# Designing a nanobody against a bacterial AAA domain-containing protein

The target was a bacterial AAA domain-containing protein, possibly just one domain of it: MGAGKSTKSKEIAVNKNAVLLSEDEWLSSLYPNQIESFEDYLKFSAQIKPLVKKHVQNILSVGTDVVMDFPANTQGQRKWFLELVLDVNSSHQLIYLNLTNE

The starting binder was a 117-residue nanobody (VHH): QVQLVESGGGLVQPGGSLRLSCAASRSIFDAYDMGWYRQAPGKERESVASHFLSGRIIYADSVKGRFTISRDNAKNTVYLQMNSLKPEDTAVYYCTTADTDRAKISWGQGTQVTVSS

Predicted starting complex, target first:
């Protein structure tokens, strides 16, 4: 049934013994009550991306799978995920979810 | 170029209601967060309501409880239901999308909402 993307991401992370990274968790923890507009979201999303990238690459490099609960519905969003993996020369999985409309 | 087509604006008495519509192509509707901004005369544009693809919804404090944003996936349309309208709500209302790849907000042409006795 309609479990949300974040619920599904948590299930996958547990089942695969993977590290889960959540955009909402990072943004709400780092910028509490500061995201009130698309300008805020775009600004803060851009600020965390370099740090998230390094963190994911480090996790993959030590042999652990990663599930990313981040936007993945556009080619550009998915390209960013591909770039994370290509820079690390790793065979471990980076997992992300597209949402489909019902 | 992102195409967003707003409709539903008009003149209404205080306390009245209007529903704004924003139609987008399926590729835009499926791919981007969508929302509404407004710009009153002599003021900067401000966020009114944001509907994230995740399902998260954010409202400006000034409209909470009076405005509701929703999506109709079959029509590729986002709505803004505006109830209990006040003169302070008078503005041009813009449908918007957020593109995190380009760190860019795209704007529709705008629709005028005027709340006046």
């Amino acid at each position: 049934m309609g479990a949300g993307k974040s619920t599904k991401s948590k299930e996958i992370a547990v089942n695969k013994n993977a590290v889960l990274l959540s955009e909402d968790e990072w943004l709400s923890s780092l910028y509490p009550n500061q995201i009130e507009s698309f300008e805020d979201y775009l600004k803060f999303s851009a600020q965390i991306k370099p740090l998230v990238k390094k963190h994911v690459q480090n996790i993959l490099s030590v042999g652990t799978d990663v599930v990313m609960d981040f936007p993945a519905n556009t080619q550009g969003q998915r390209k960013w995920f591909l770039e994370l993996v290509l820079d690390v020369n790793s065979s471990h999985q980076l997992i992300y979810l597209n949402l489909t409309n019902e | 170029q992102v195409q967003l087509v707003e409709s539903g604006g008009g003149l209404v008495q205080p306390g009245g209601s209007l529903r704004l519509s924003c139609a987008a192509s399926r590729s835009i509707f499926d791919a981007y967060d969508m929302g509404w901004y407004r710009q009153a005369p002599g003021k900067e544009r401000e966020s009114v309501a944001s509907h994230f693809l995740s399902g998260r919804i954010i409202y400006a404090d000034s409209v909470k409880g009076r405005f509701t944003i929703s999506r109709d996936n079959a029509k590729n349309t986002v709505y803004l239901q505006m109830n209990s309208l006040k003169p302070e709500d008078t503005a041009v209302y813009y449908c918007t999308t957020a593109d995190t790849d380009r760190a860019k907000i795209s704007w529709g042409q705008g629709t005028q909402v005027t709340v006046s006795s």

All structures and binding effects described here were computed, and none was measured. Residues are numbered sequentially along each chain, without an antibody numbering scheme.

The site included the target's helical residues F38, E39, Y41 and L42, the preceding loop at E36 and S37, and a polar patch formed by T74, G76 and Q77. In the starting model, the binder's D33 (CDR1), S50 and F52 (CDR2), and T96, A98 and I105 (CDR3) surrounded target F38. Binder Y37, in the framework, hydrogen-bonded to target E39 and the F38 backbone, while binder Y32, T100 and D101 met the polar patch.

Each trial made substitutions in the incumbent, the best design so far. They were carried forward only if the variant ranked higher.

## Trial 1: Y32N and D33P

With Y32N and D33P in CDR1, the binder was predicted to rank alongside the incumbent, so the starting design stayed. Binder Y32 had rested against target T74, whereas the smaller asparagine hydrogen-bonded to Q77. Proline at 33 kept the contact with target F38 and added Y41, and binder S54 and A98 gained contacts with target D24 and Y41, respectively. The substitutions might each have been neutral, or might have cancelled out.

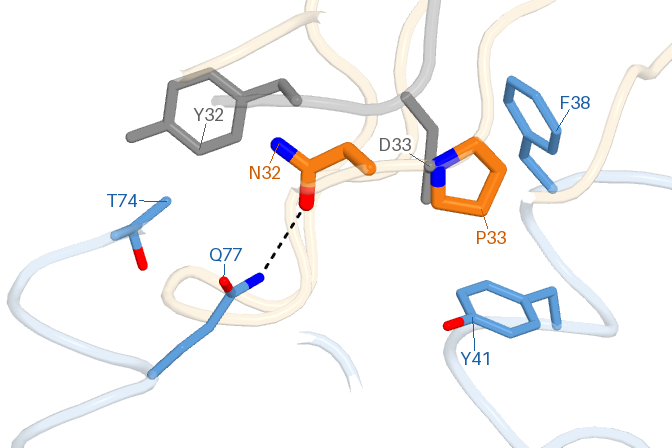
Y32N and D33P beside target F38, Y41, T74 and Q77, with old side chains in gray, new ones in orange and target residues in blue. Dashes in these pictures mark polar contacts in a single prediction; the text goes by what most predictions agree on, which may be fewer bonds.

## Trial 2: D101E

The CDR3 substitution D101E did essentially nothing to predicted binding. The aspartate had hydrogen-bonded to target T74 and the Q77 backbone, and lain against G76 and Q77. Glutamate, one methylene longer, kept only the G76 contact. Those hydrogen bonds may have been worth little, as often happens when water can substitute for a polar partner.

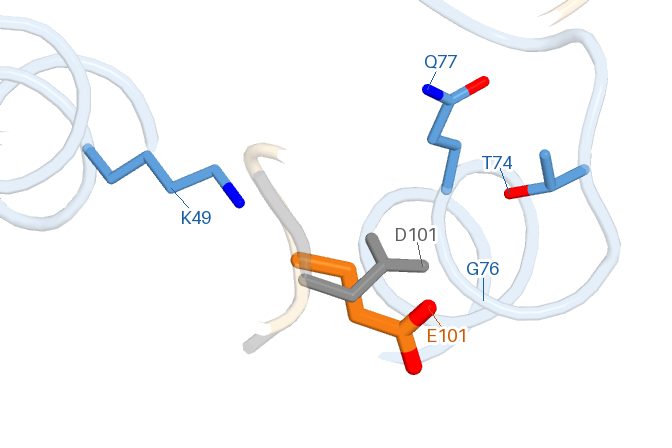
D101E with target K49, T74, G76 and Q77.

## Trial 3: F52I, S54M and K104W

Binding was modelled for F52I, S54M and K104W, which together hurt it badly. Binder F52 had lain against target F38 and Y41, while S54 had no stable partner and K104, in CDR3, only grazed target L42. The variant could not be placed reliably on the target. Removing a ring from an aromatic cluster was a plausible cause, but either of the other substitutions could have contributed.

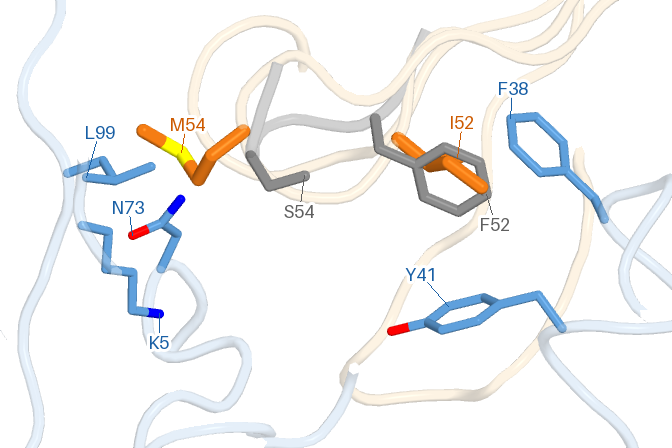
F52I and S54M laid onto the earlier design's pose, near target K5, F38, Y41, N73 and L99.

## Trial 4: M34R, F52G and D99E

With M34R, F52G and D99E, the binder was predicted to rank far below the incumbent, and its position on the target became uncertain. Binder M34 (CDR1) and D99 (CDR3) had only brushed target F38 and L42, respectively. Glycine at 52 removed the ring that met target F38 and Y41. Position 34 usually points into a nanobody's core, so arginine there may also have disturbed the fold.

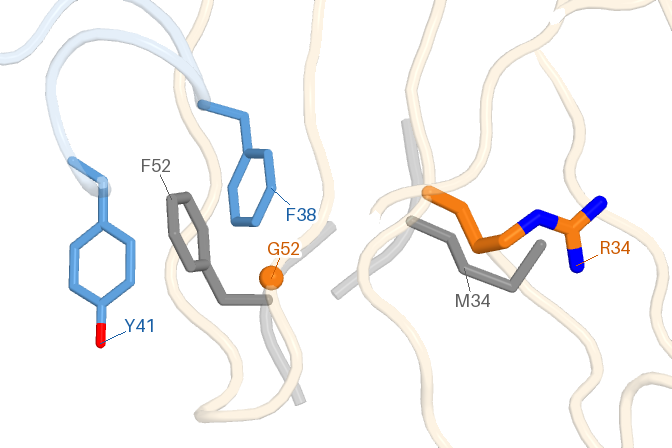
F52G and M34R near target F38 and Y41.

## Trial 5: K104I

K104I reduced predicted binding. The binder's lysine had made only marginal contact with target L42, yet the isoleucine variant had no dependable binding arrangement. The contacts did not explain this, although a branched, hydrophobic side chain might have altered the conformation of CDR3.

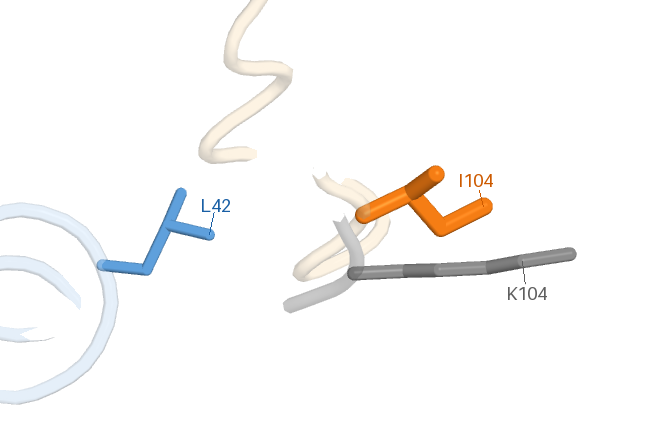
K104I near target L42.

## Trial 6: G35D

Binding was computed for G35D, which hurt it severely. Binder G35, at the end of CDR1, had sat just within reach of target F38, and the variant yielded no trustworthy complex. Glycine probably left room for that ring. Aspartate would add both bulk and charge in a place with little access to water.

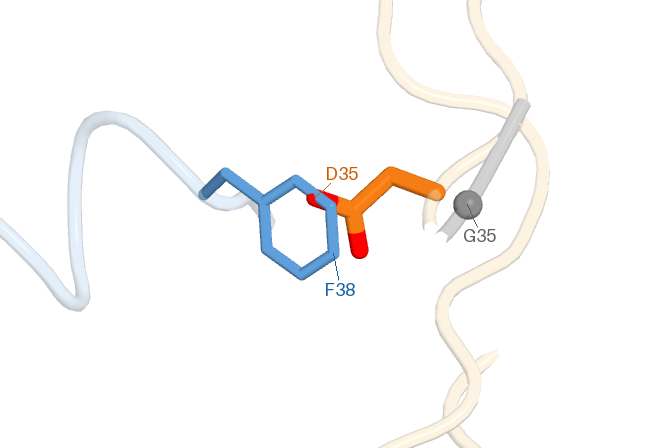
G35D laid onto the earlier design's pose, beside target F38.

## Trial 7: T100W and I105Y

With T100W and I105Y in CDR3, the predicted ranking fell far below the incumbent's. Binder T100 had touched target Y41 and L42 and hydrogen-bonded to Q77, while I105 had fitted against F38, E39 and L42. No reliable placement emerged for the variant. Two large rings may have overfilled the space along this helix, though their effects could not be separated.

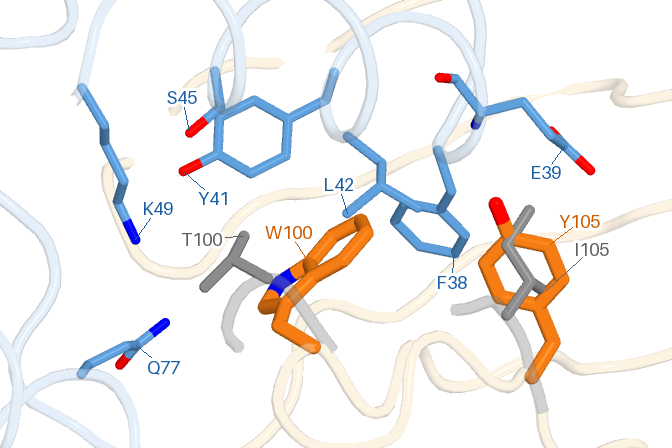
T100W and I105Y with target F38, E39, Y41, L42, S45, K49 and Q77.

## Trial 8: T97V and T100K

The CDR3 pair T97V and T100K left predicted binding essentially unchanged. Valine, like the similarly shaped threonine, only skimmed target F38. Lysine at binder position 100 stayed against target Y41 and L42, formed a salt bridge with E23, and hydrogen-bonded to Y41 and S45. However, both it and binder D101 lost their hydrogen bonds to target Q77. The gains may simply have balanced the losses.

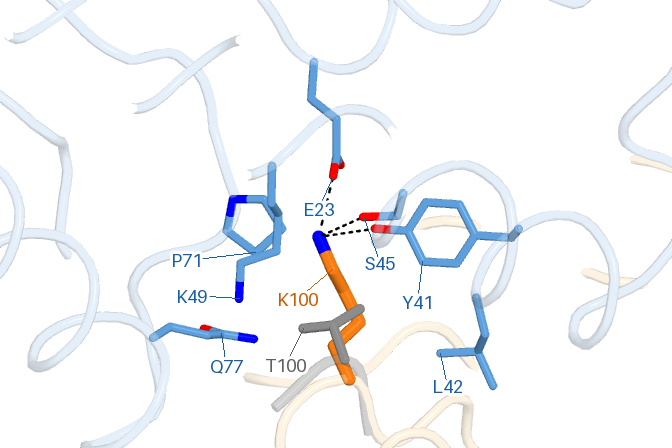
T100K with target E23, Y41, L42, S45, K49, P71 and Q77.

## Trial 9: A31S, G35N and T97Y

Binding was modelled for A31S, G35N and T97Y, which hurt it greatly and left the complex poorly defined. Binder A31, in CDR1, had lightly touched target N73, T74 and Q77, while G35 and T97 bordered F38. Given trial 6, G35N was the leading suspect. If so, even an uncharged side chain of this size did not fit there.

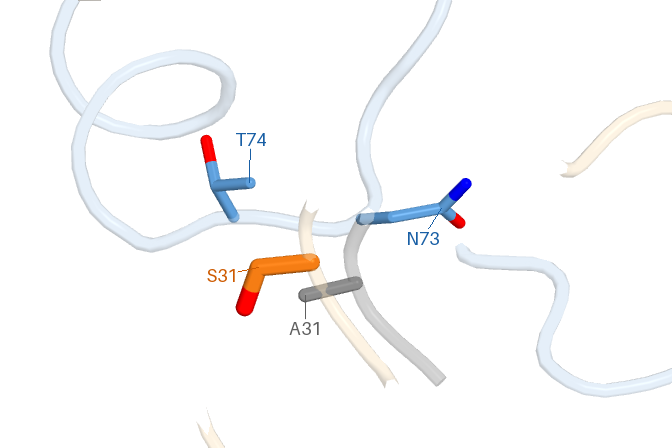
A31S near target N73 and T74.

## Trial 10: D33I, S50M and F52V

With D33I, S50M and F52V, the binder was expected to rank below the incumbent. All three original residues had contacted target F38, and F52 had also reached Y41. The replacements were hydrophobic, yet gave no convincing complex. This suggested that shape mattered around the target's rings and that added hydrophobicity was not enough.

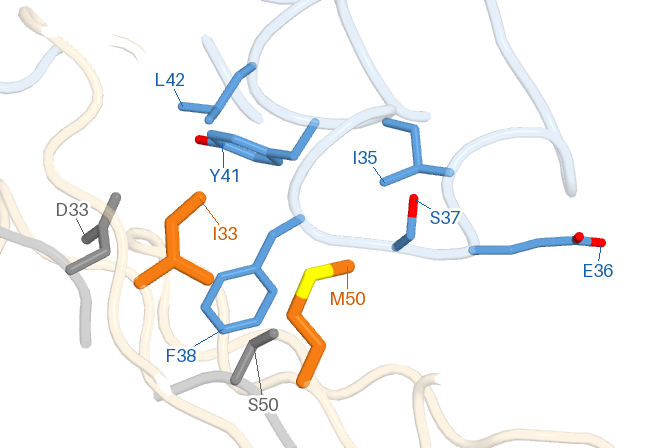
S50M and D33I with target I35, E36, S37, F38, Y41 and L42.

## Trial 11: D33P

D33P alone improved predicted binding, and this variant became the incumbent. Aspartate had touched only target F38, whereas proline lay against both F38 and Y41. Binder A31 gained a backbone hydrogen bond to target Q77, and binder S54 one to target D24. Binder I58 lost contact with target E36, and binder D101 no longer nestled against Q77.

Proline probably offered the aromatic rings a compact, uncharged partner while stiffening CDR1. The comparison with trial 1 implied that Y32N had masked this benefit.

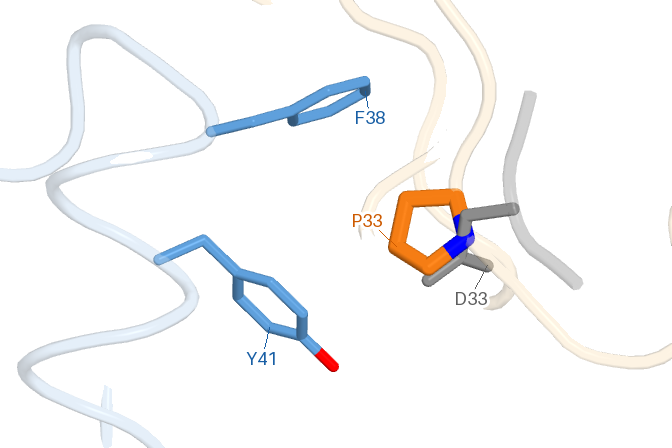
D33P beside target F38 and Y41.

## Trial 12: T96I

Binding was computed for T96I, at the base of CDR3, which hurt it sharply. Isoleucine touched target F38 just as threonine had, but binder Y37 stopped packing against that residue. The larger side chain may have nudged F38 away from its other partners, a sign of how little spare room surrounded it.

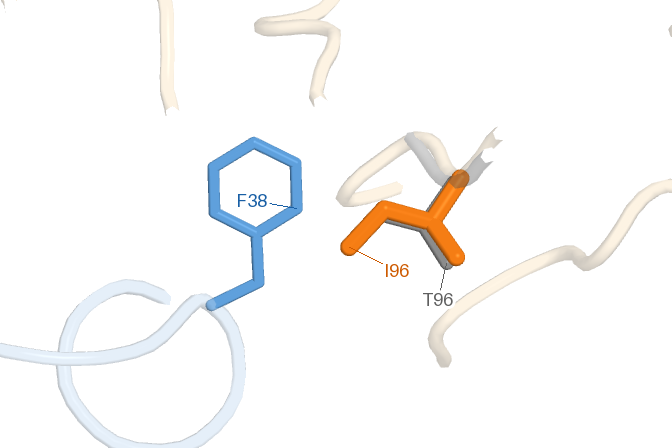
T96I beside target F38.

## Trial 13: Y32R

With Y32R, the binder was predicted to rank below the incumbent. Tyrosine had rested on target T74, but arginine only grazed N73 and T74. The backbone hydrogen bonds from binder D30 to target N73 and from binder A31 to target Q77 disappeared. New contacts from binder A31, I58 and D101 evidently did not compensate. The tyrosine ring probably helped seat CDR1 against the polar patch.

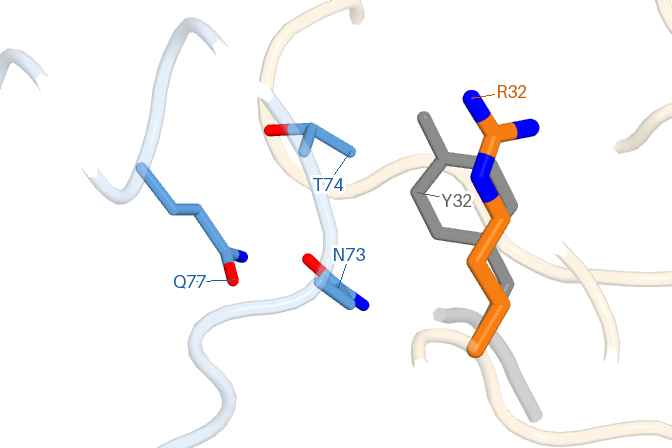
Y32R with target N73, T74 and Q77.

## Trial 14: P33I

P33I greatly reduced predicted binding. Isoleucine still touched target F38 and Y41 and added S37, but the binder shifted. CDR1 lost its backbone hydrogen bonds to target N73 and Q77 and its contact with T74, and binder R26 came near the like-charged target R78. Proline's advantage therefore seemed to lie in its compact shape and backbone constraint more than in hydrophobicity.

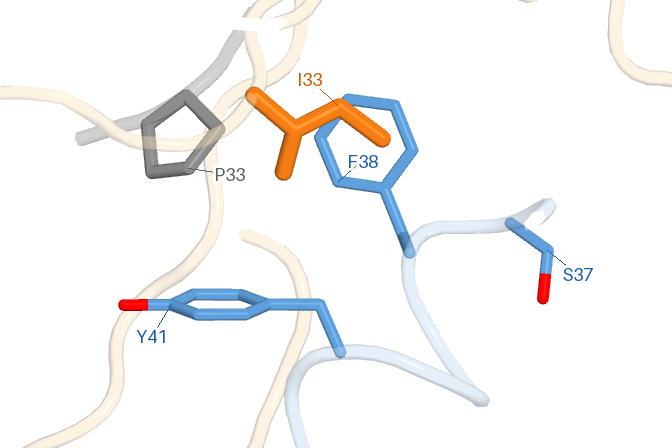
P33I with target S37, F38 and Y41.

## Trial 15: D30Y, A31K and K104S

Binding was modelled for D30Y, A31K and K104S, which together hurt it. Binder D30, in CDR1, had hydrogen-bonded to target T100 and, through its backbone, to N73. Tyrosine instead leaned on target L99 and T100. Lysine at 31 touched target N73 but lost the backbone bond to Q77, and binder Y32 left T74. Serine at 104 remained marginal to target L42. Bulkier residues may have unseated CDR1, although K104S could also have cost something.

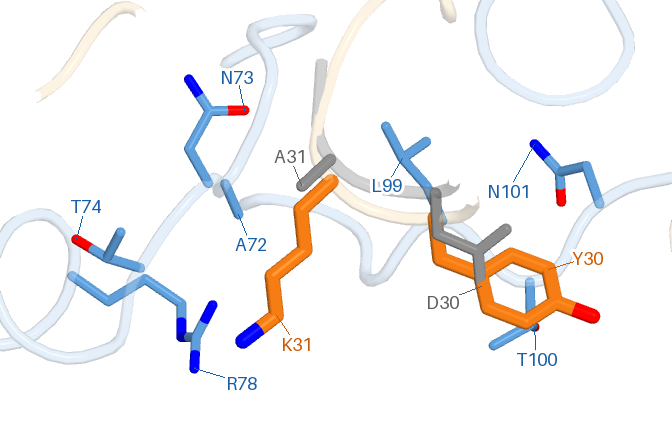
D30Y and A31K with target N73, T74, R78, L99, T100 and N101.

## Trial 16: D30I and T97F

With D30I and T97F, the binder was predicted to rank above the incumbent and replaced it. Isoleucine at 30 gave up the contacts with target T100, but kept the backbone hydrogen bond to N73 and now also packed against that residue. Phenylalanine at 97 stayed peripheral to target F38, as threonine had. A closer fit at target N73 was the visible gain, but F97 might have helped by supporting CDR3, so neither substitution could take sole credit.

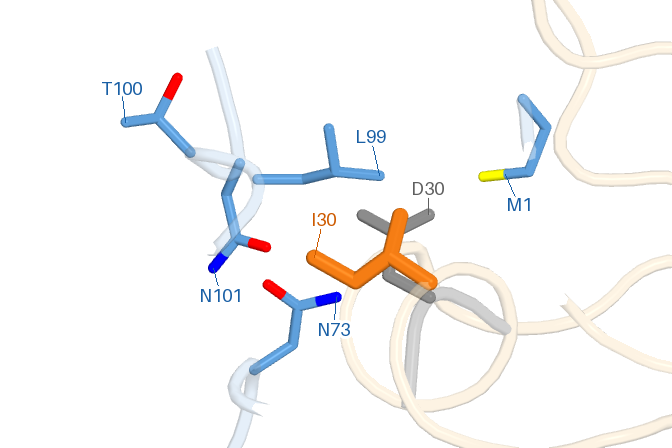
D30I with target M1, N73, L99, T100 and N101.

## Trial 17: I30S, L53M and R102N

The combination I30S, L53M and R102N reduced predicted binding. Serine at 30 abandoned target N73 for L99, bonding to its backbone. In CDR2, L53 had brushed target M1 and G2, and methionine reached P71 instead. Binder position 102, in CDR3, had no lasting partner either way. Binder R26 and I58 also lost contacts with target N101 and I35, respectively. As in trial 15, the decline accompanied loss of the backbone bond to target N73.

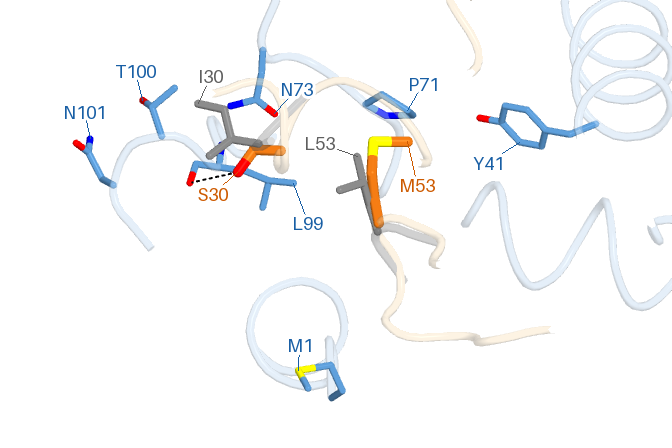
I30S and L53M with target M1, Y41, P71, N73 and L99.

## Trial 18: Y32N and I57T

Binding was computed for Y32N and I57T, which hurt it heavily. Asparagine at 32 lost the tyrosine's contact with target T74 and, unlike in trial 1, found no replacement. Binder position 57, in CDR2, stayed clear of the target. Binder S54 lost its hydrogen bond to target D24, while binder D101 gained contact with G76. Trials 1 and 13 pointed to the missing tyrosine, though an indirect effect of I57T remained possible.

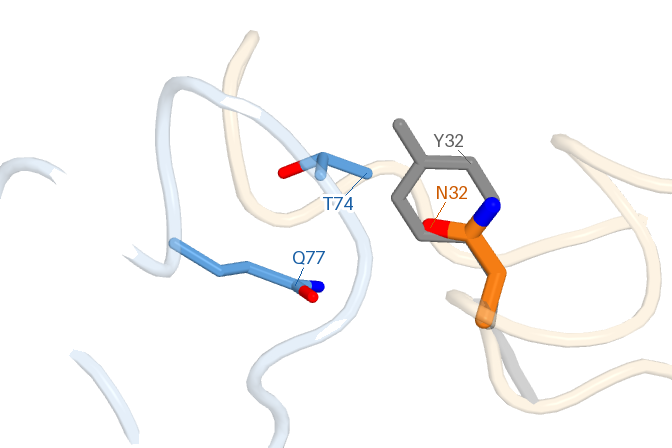
Y32N near target T74 and Q77.

## Trial 19: H51Y, F52H and T100D

With H51Y, F52H and T100D, the binder was predicted to rank above the incumbent, and all three were kept. Binder position 51, in CDR2, made no stable contact before or after. Histidine at 52 preserved the packing on target F38 and Y41, consistent with a preference for a flat ring. Binder T100 had lain against target Y41 and L42, whereas aspartate turned to Q77 and hydrogen-bonded to it.

Binder S47 and D101 gained hydrogen bonds to the backbones of target E36 and Q77, respectively. Binder L53 reached target P71, while binder R26 left target N101. Better polar pairing may explain the gain, but no substitution was tested alone.

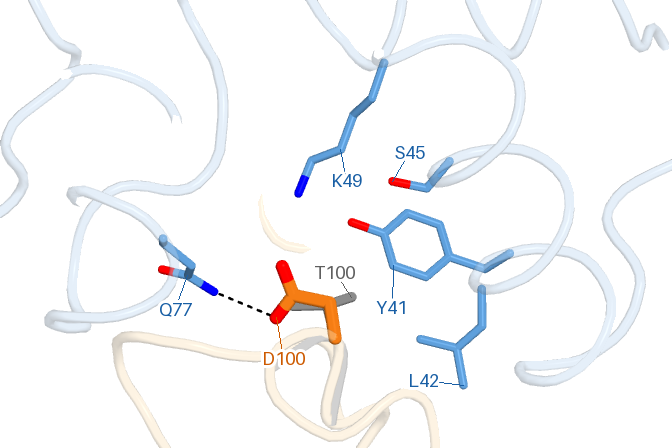
T100D with target Y41, L42, S45, K49 and Q77.

## The resulting design

The best design overall carried D30I, D33P, H51Y, F52H, T97F and T100D: QVQLVESGGGLVQPGGSLRLSCAASRSIFIAYPMGWYRQAPGKERESVASYHLSGRIIYADSVKGRFTISRDNAKNTVYLQMNSLKPEDTAVYYCTFADDDRAKISWGQGTQVTVSS

Its predicted binding ranked far above that of the starting design, and its interface was modelled with confidence.

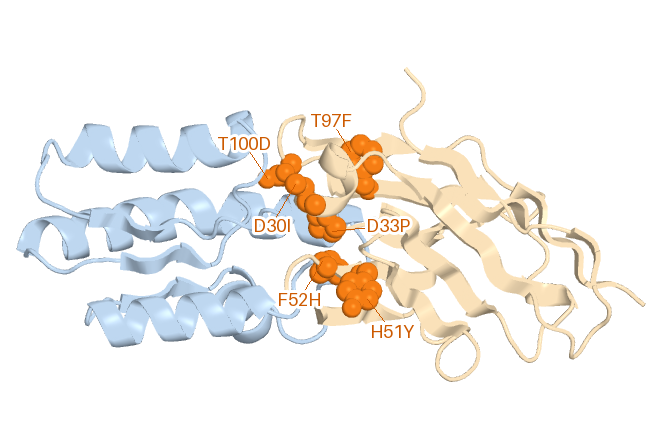
The whole final complex, with the target in pale blue, the binder in pale orange and side chains that differ from the start as orange spheres.

## What this target wants from a binder

The predictions favored a close-fitting pocket around target F38 and Y41. On the binder, this meant proline at 33, glycine at 35, threonine at 96 and probably an aromatic ring at 52. Binder Y37, S50, A98 and I105 completed the pocket, though none was varied alone.

At the target's N73, T74 and Q77, the predictions favored a well-seated CDR1, with tyrosine at binder position 32 and backbone hydrogen bonds from I30 and A31. Binder D100 and D101 supplied polar partners for this patch, although both positions tolerated alternatives. At the rim of the final model, binder R26 and R56 formed salt bridges with target E102 and D24, respectively, but their value went untested.

The predictions disfavored extra bulk at binder positions 35 and 96, isoleucine at 33 or 104, and replacing Y32. Every variant with a non-aromatic residue at 52 also fared poorly, though always alongside other substitutions. Overall, they favored preserving the fit around target F38 and the seating of CDR1 over adding hydrophobic surface for its own sake.